Client: The target is the CP-type G domain of the small ribosomal subunit biogenesis GTPase RsgA from Opitutus terrae.

Target sequence: AEQVLATNVDTVFLVTGLDRDFNLRRIERYLAVARASEAQPVVVLNKSDLHPDARGAEAEVRRITRTAPVVTLSAARGDGIAALAPWLVPGATVALLGSSGAGKSTLINRLLGKQRQDTGPLSHAMNKGRHTTTHRELLALPGGALVIDTPGLREL

Starting binder: RIEVYKEYDENGIITKAILHDYDKNNKIIAIQTLYLDPDDPYIELIVYEGDKKTKFIADKDYPGYTVSTYKVDKKGNEKLIAIYDEDGDVIWQ

Consultant: All structures and binding effects here are predicted rather than measured, and may be mistaken.

Client: The first trial is I14Q/A17V. The binder's loop residue I14 rests against target G91 and L146, while its A17, on strand 2, grazes target L138 and L146. What happens?

Consultant: The pair underperforms the start in silico. No reliable bound structure emerges, so lost hydrophobic packing is only a guess at the cause.

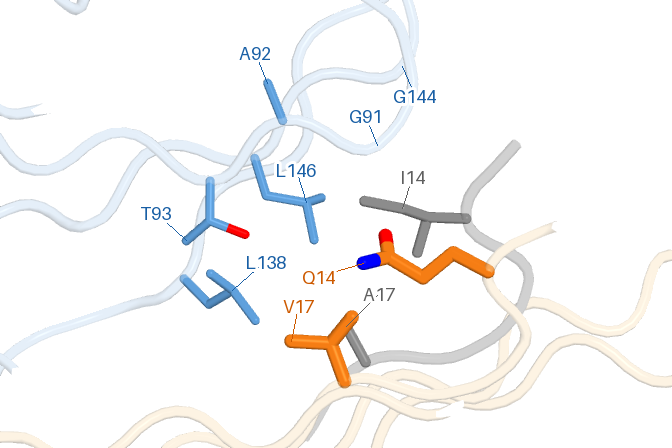
I14Q/A17V near target G91, L138 and L146, with old side chains gray, new ones orange and target residues blue. Here and below, any dashes link polar atoms that lie close in one sampled model; the description keeps to bonds found in a majority of the models.

Client: What about Y8F/I43Q? Y8 on strand 1 touches target G91, and I43 on strand 4 touches target L122 and M126.

Consultant: This outperforms the start in silico and becomes the running best. F8 keeps target G91, Q43 keeps L122, and binder L45 takes over M126. Repacking may help, though neither substitution can be credited alone.

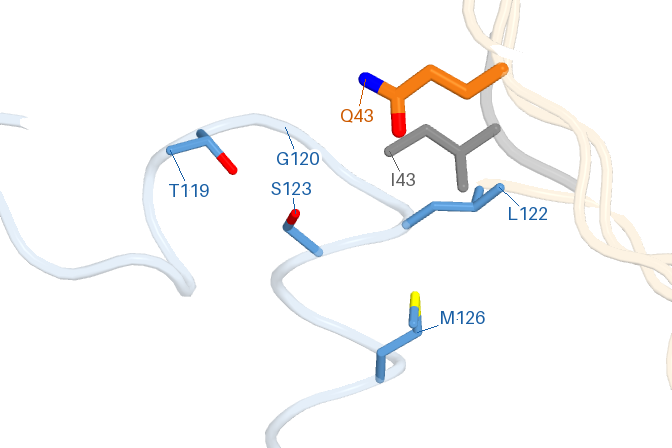
I43Q beside target L122 and M126.

Client: Next is Y42E/F56Y. Y42 on strand 4 has no stable contact, and F56 on strand 5 meets target L122.

Consultant: It slightly outperforms in silico, so both carry forward. Y56 stays on target L122, E42 brushes target T119, and binder L19 reaches target E137. These small changes offer no clear explanation.

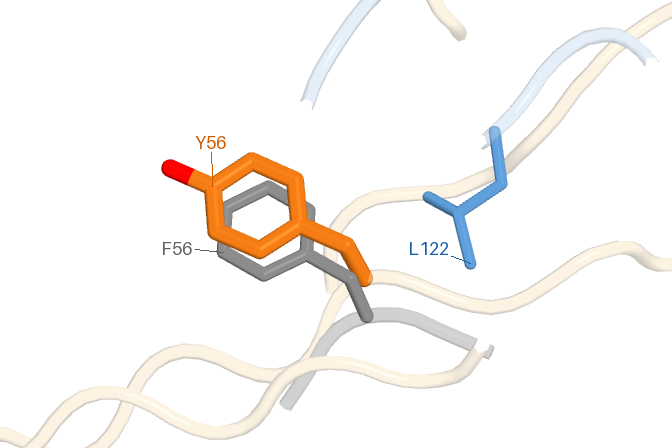
F56Y beside target L122.

Client: And A30Y/E86Q? A30 on strand 3 lies against target H135, while loop residue E86 now lacks a steady partner.

Consultant: The result is level in silico, and the running best stays. The binder shifts, with Y30 touching target M126 and hydrogen-bonding to the R136 backbone. Binder I2 loses its backbone pairing with target L5, perhaps offsetting the gains.

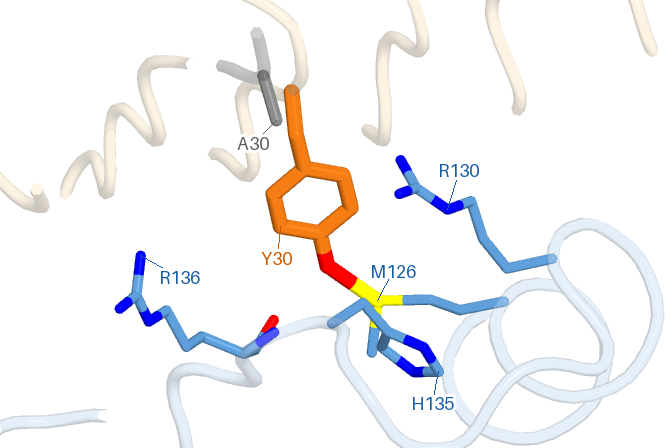
A30Y among target M126, H135 and R136.

Client: How does L36W/Q43L fare? Loop residue L36 contacts target A140, and Q43 contacts target L122.

Consultant: In silico, it underperforms. L43 retains target L122, but W36 moves to target L146, and binder I14 loses its hold on G91 and L146. The bulky indole may crowd I14 out.

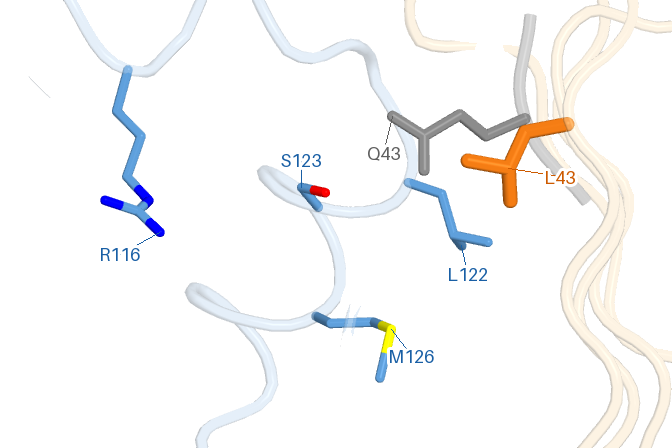
Q43L near target L122, S123 and M126.

Client: Then D21Q/Y65F? D21 on strand 2 touches target H135 and R136, forming a salt bridge with R136 and a hydrogen bond to its backbone. Y65 on strand 6 touches target L122 and A125.

Consultant: That underperforms the running best in silico. Q21 keeps the hydrogen bond but lacks the charge for a salt bridge, a plausible cost. F65 also changes partners, meeting target P121, H124 and A125.

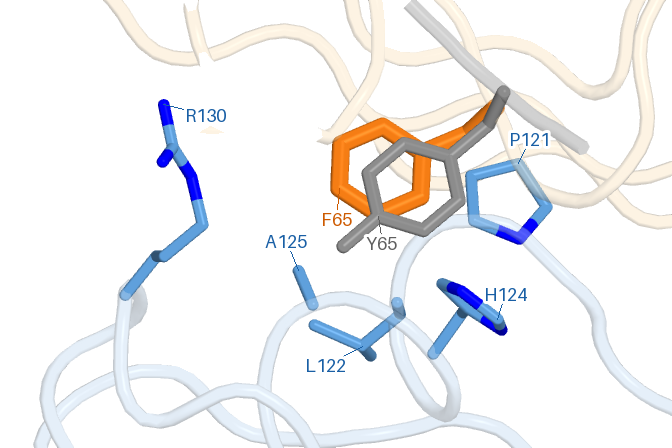
Y65F near target P121, H124 and A125.

Client: What of I14N/I29N/P41T? I14 covers target G91 and L146, I29 on strand 3 meets target H135, and loop residue P41 meets target T119.

Consultant: The trio underperforms in silico. N14 only skims its old partners, T41 has no steady contact, and N29 hydrogen-bonds to the backbone of target T134. That bond probably cannot repay the lost nonpolar packing.

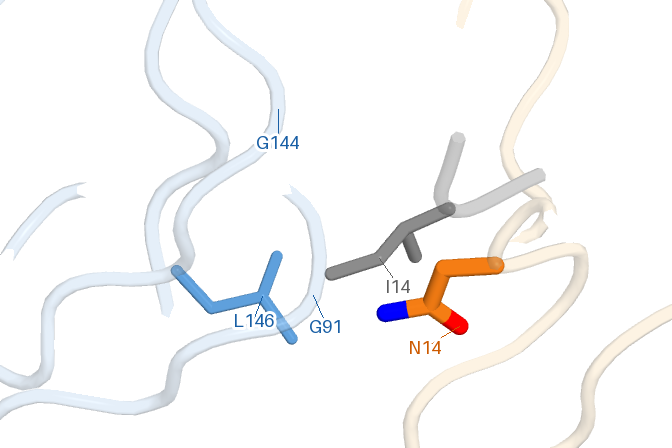
I14N near target G91 and L146.

Client: Consider A30I/P63E. A30 touches target H135, and P63 on strand 6 has no consistent contact.

Consultant: It roughly ties in silico and is not kept. I30 stays on target H135 and E63 hydrogen-bonds to target H124, but binder L45 loses target M126 and H135. The effects may cancel.

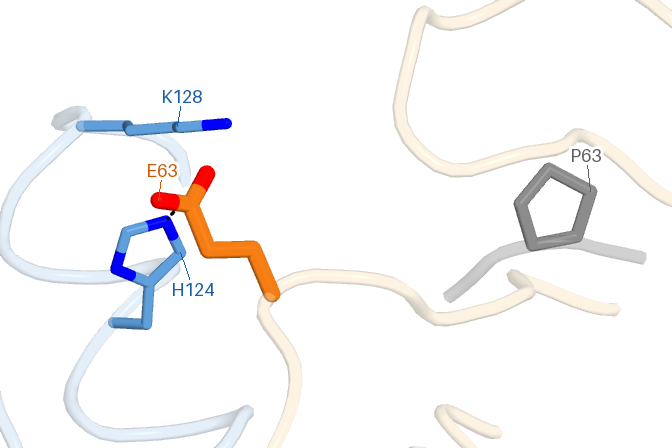
P63E near target H124 and K128, with the old binder overlaid on the new pose.

Client: And K6I/A17V? K6 on strand 1 forms a salt bridge with target D10, hydrogen-bonds to T93 and the G91 backbone, and leans on L146. Binder A17 grazes target L138 and L146.

Consultant: This trial underperforms in silico. Both new side chains reach target L146, and the binder shifts, pairing the I6 backbone with target L5. Isoleucine cannot replace lysine's polar side-chain bonds, which likely matters.

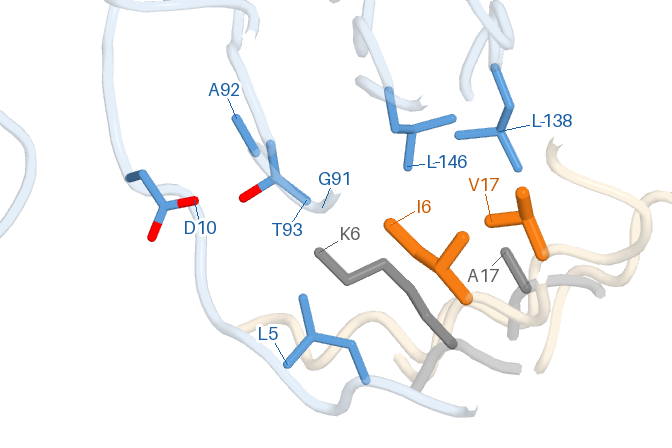
K6I/A17V near target D10, G91, T93 and L146.

Client: What does R1G/E86Q do? R1 opens strand 1 and brushes target L5 and R136, while binder E86 has no steady partner.

Consultant: It outperforms in silico, giving a new running best. G1 hardly reaches target R136, Q86 remains unengaged, and binder A58 gains target L122. Removing a positive charge near R136 might help, but the contacts don't settle it.

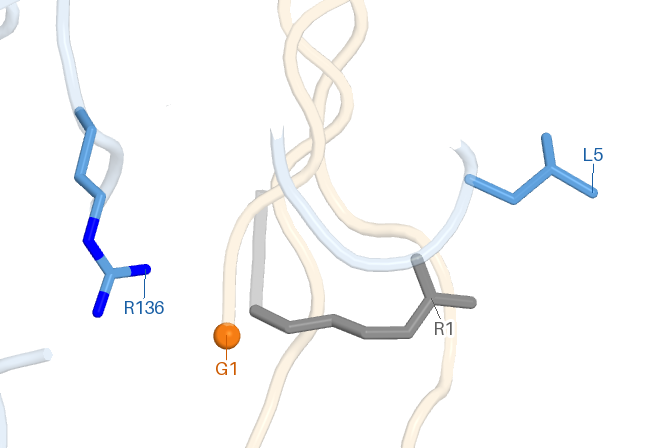
R1G near target L5 and R136.

Client: Next comes D21E/Q43I/G64I. D21 engages target H135 and R136, Q43 touches target L122 and now hydrogen-bonds to the T119 backbone, and G64 on strand 6 skims target P121.

Consultant: It probably underperforms in silico and is set aside. The binder shifts. E21 keeps the salt bridge and I43 meets target P121 and L122, but their hydrogen bonds to the target backbone disappear, possibly loosening the fit.

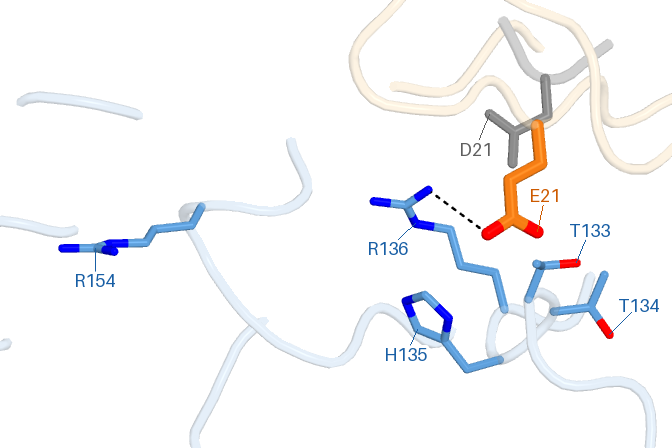
D21E near target H135, R136 and R154.

Client: How about F8Q/Q43I? F8 lightly touches target G91, and Q43 holds target T119 and L122.

Consultant: The design underperforms in silico. Q8 still just reaches target G91, while I43 spreads over target L122, S123 and M126 without the T119 bond. Losing either that bond or the aromatic ring could be responsible.

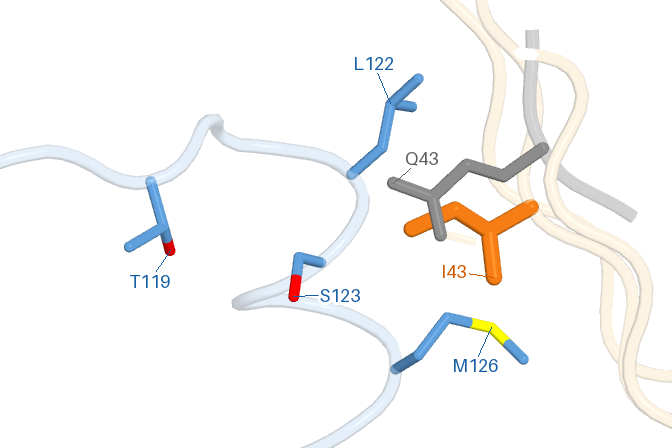
Q43I among target T119, L122, S123 and M126.

Client: And K6P/Q43I? K6 engages target D10, G91, T93 and L146, with Q43 again on target T119 and L122.

Consultant: It underperforms by a wide margin in silico. I43 keeps target L122, but P6 merely grazes target N8, T93 and L146. Proline removes lysine's bonds and lacks a backbone NH, so it may also disrupt the strand.

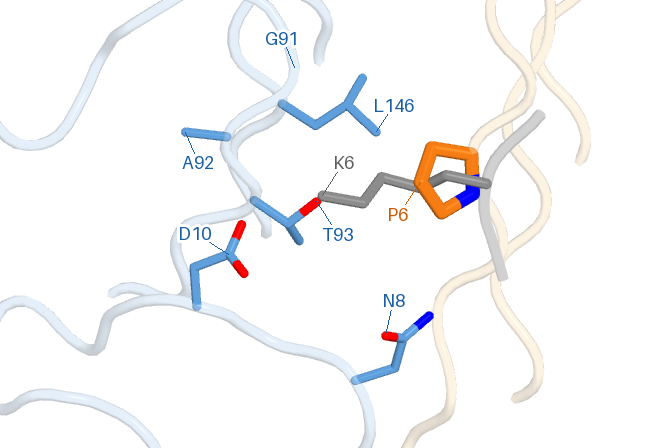
K6P near target N8, D10, T93 and L146.

Client: What about L19H/E44Y? L19 on strand 2 nestles against target R136, E137, L138 and I148. E44 on strand 4 skims target L122.

Consultant: In silico, this pair underperforms. H19 keeps those partners except E137, and Y44 remains marginal. Polar histidine likely suits the greasy L138 and I148 less well than leucine does.

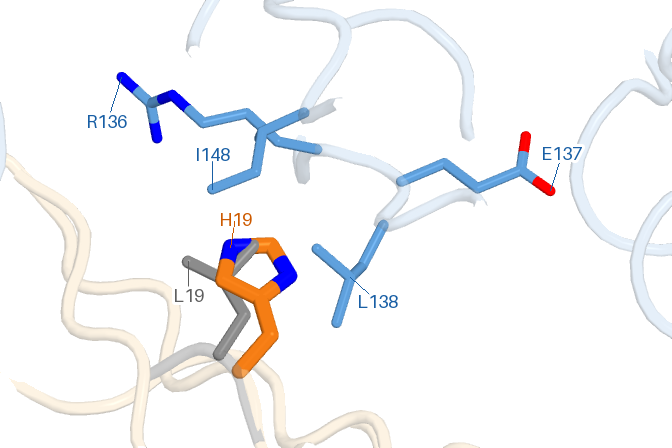
L19H against target R136, E137, L138 and I148.

Client: Then A30Y/P63E/I91L? A30 sits on target H135, while binder P63 and loop residue I91 have no stable contacts.

Consultant: By a slight margin it outperforms in silico, becoming the running best. Y30 spans target M126 and H135, binder V47 gains target M126 and H131, and E63 and L91 stay unengaged. Broader packing may help, though A30Y and P63E each appeared in a tie earlier.

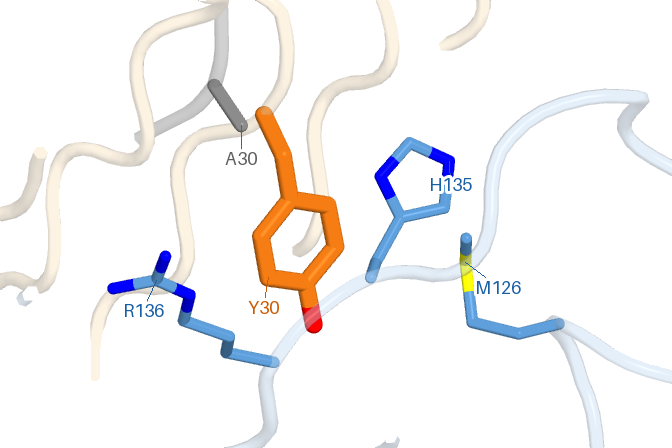
A30Y beside target M126, H135 and R136.

Client: How does K6P/D21E/Y65L do? K6 holds target G91, T93 and L146, D21 now forms salt bridges with target R136 and R154, and Y65 covers target P121, L122 and A125.

Consultant: It underperforms heavily in silico. Without a dependable bound structure, contacts cannot explain why, although K6P also featured in the earlier large drop.

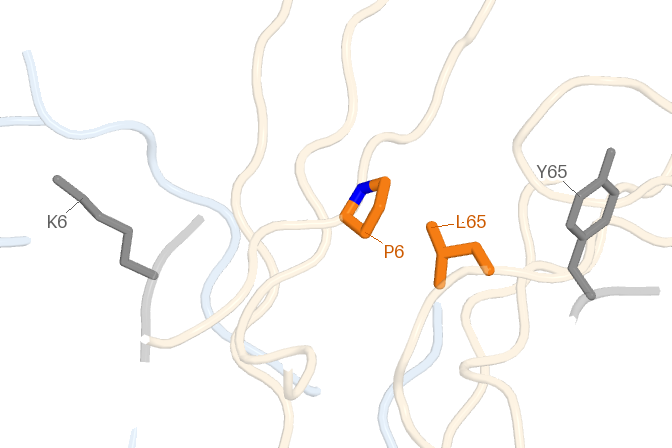
K6P/Y65L with the old binder overlaid on the new pose and no target residue close enough to draw.

Client: And V4F/F8P, both on strand 1? V4 lightly touches target T7, T93 and I148, and F8 brushes target G91.

Consultant: This greatly underperforms in silico. F4 contacts target N8, T93, L138, L146 and I148, yet P8 disengages, binder I14 loses its packing, and D21 loses its bond to the target R136 backbone. Proline may distort the strand, or phenylalanine may wedge the surfaces apart.

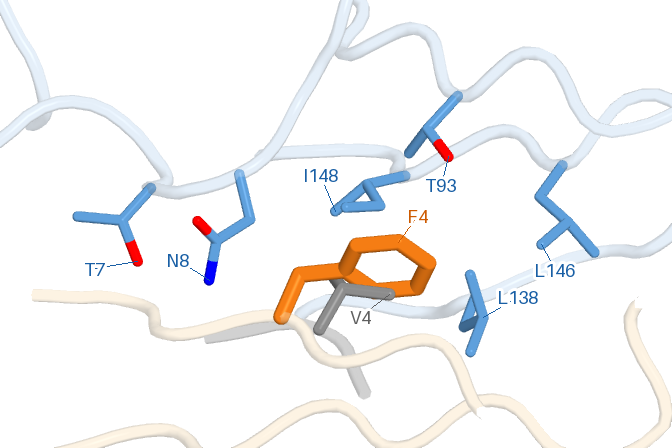
V4F among target N8, T93, L138, L146 and I148.

Client: Which design is best overall?

Consultant: The one carrying R1G/Y8F/A30Y/Y42E/I43Q/F56Y/P63E/E86Q/I91L. It far outperforms the start in silico, with moderate confidence in its predicted interface.

Final binder: GIEVYKEFDENGIITKAILHDYDKNNKIIYIQTLYLDPDDPEQELIVYEGDKKTKYIADKDYEGYTVSTYKVDKKGNEKLIAIYDQDGDVLWQ

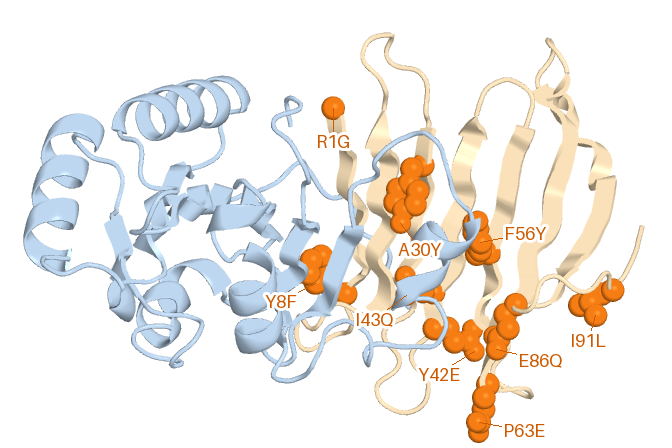
The final complex, with the target pale blue, the binder pale orange and side chains differing from the start as orange spheres.

Client: So what does this target want from a binder?

Consultant: The predictions favor hydrophobic packing anchored by specific polar bonds. Binder I2, I14, L19, L34 and L36 cover the target surface around L138, A140, L146 and I148. Lysine at binder position 6 bonds to target G91 and T93, aspartate at 21 pairs with target R136 and R154, and glutamine at 32 bonds to the target L138 backbone.

Across the target stretch from P121 to H135, the favored design uses aromatic Y30, Y56 and Y65 alongside aliphatic L45, V47 and A58. Its Q43 rests on target L122, and its E49 hydrogen-bonds to target H131 and T132.

On the binder, the predictions discourage proline in strand 1, polar residues at 14 or 19, replacing K6 or D21, tryptophan at 36, and leucine or isoleucine at 43. Every trial combines substitutions, so each of these preferences remains an inference.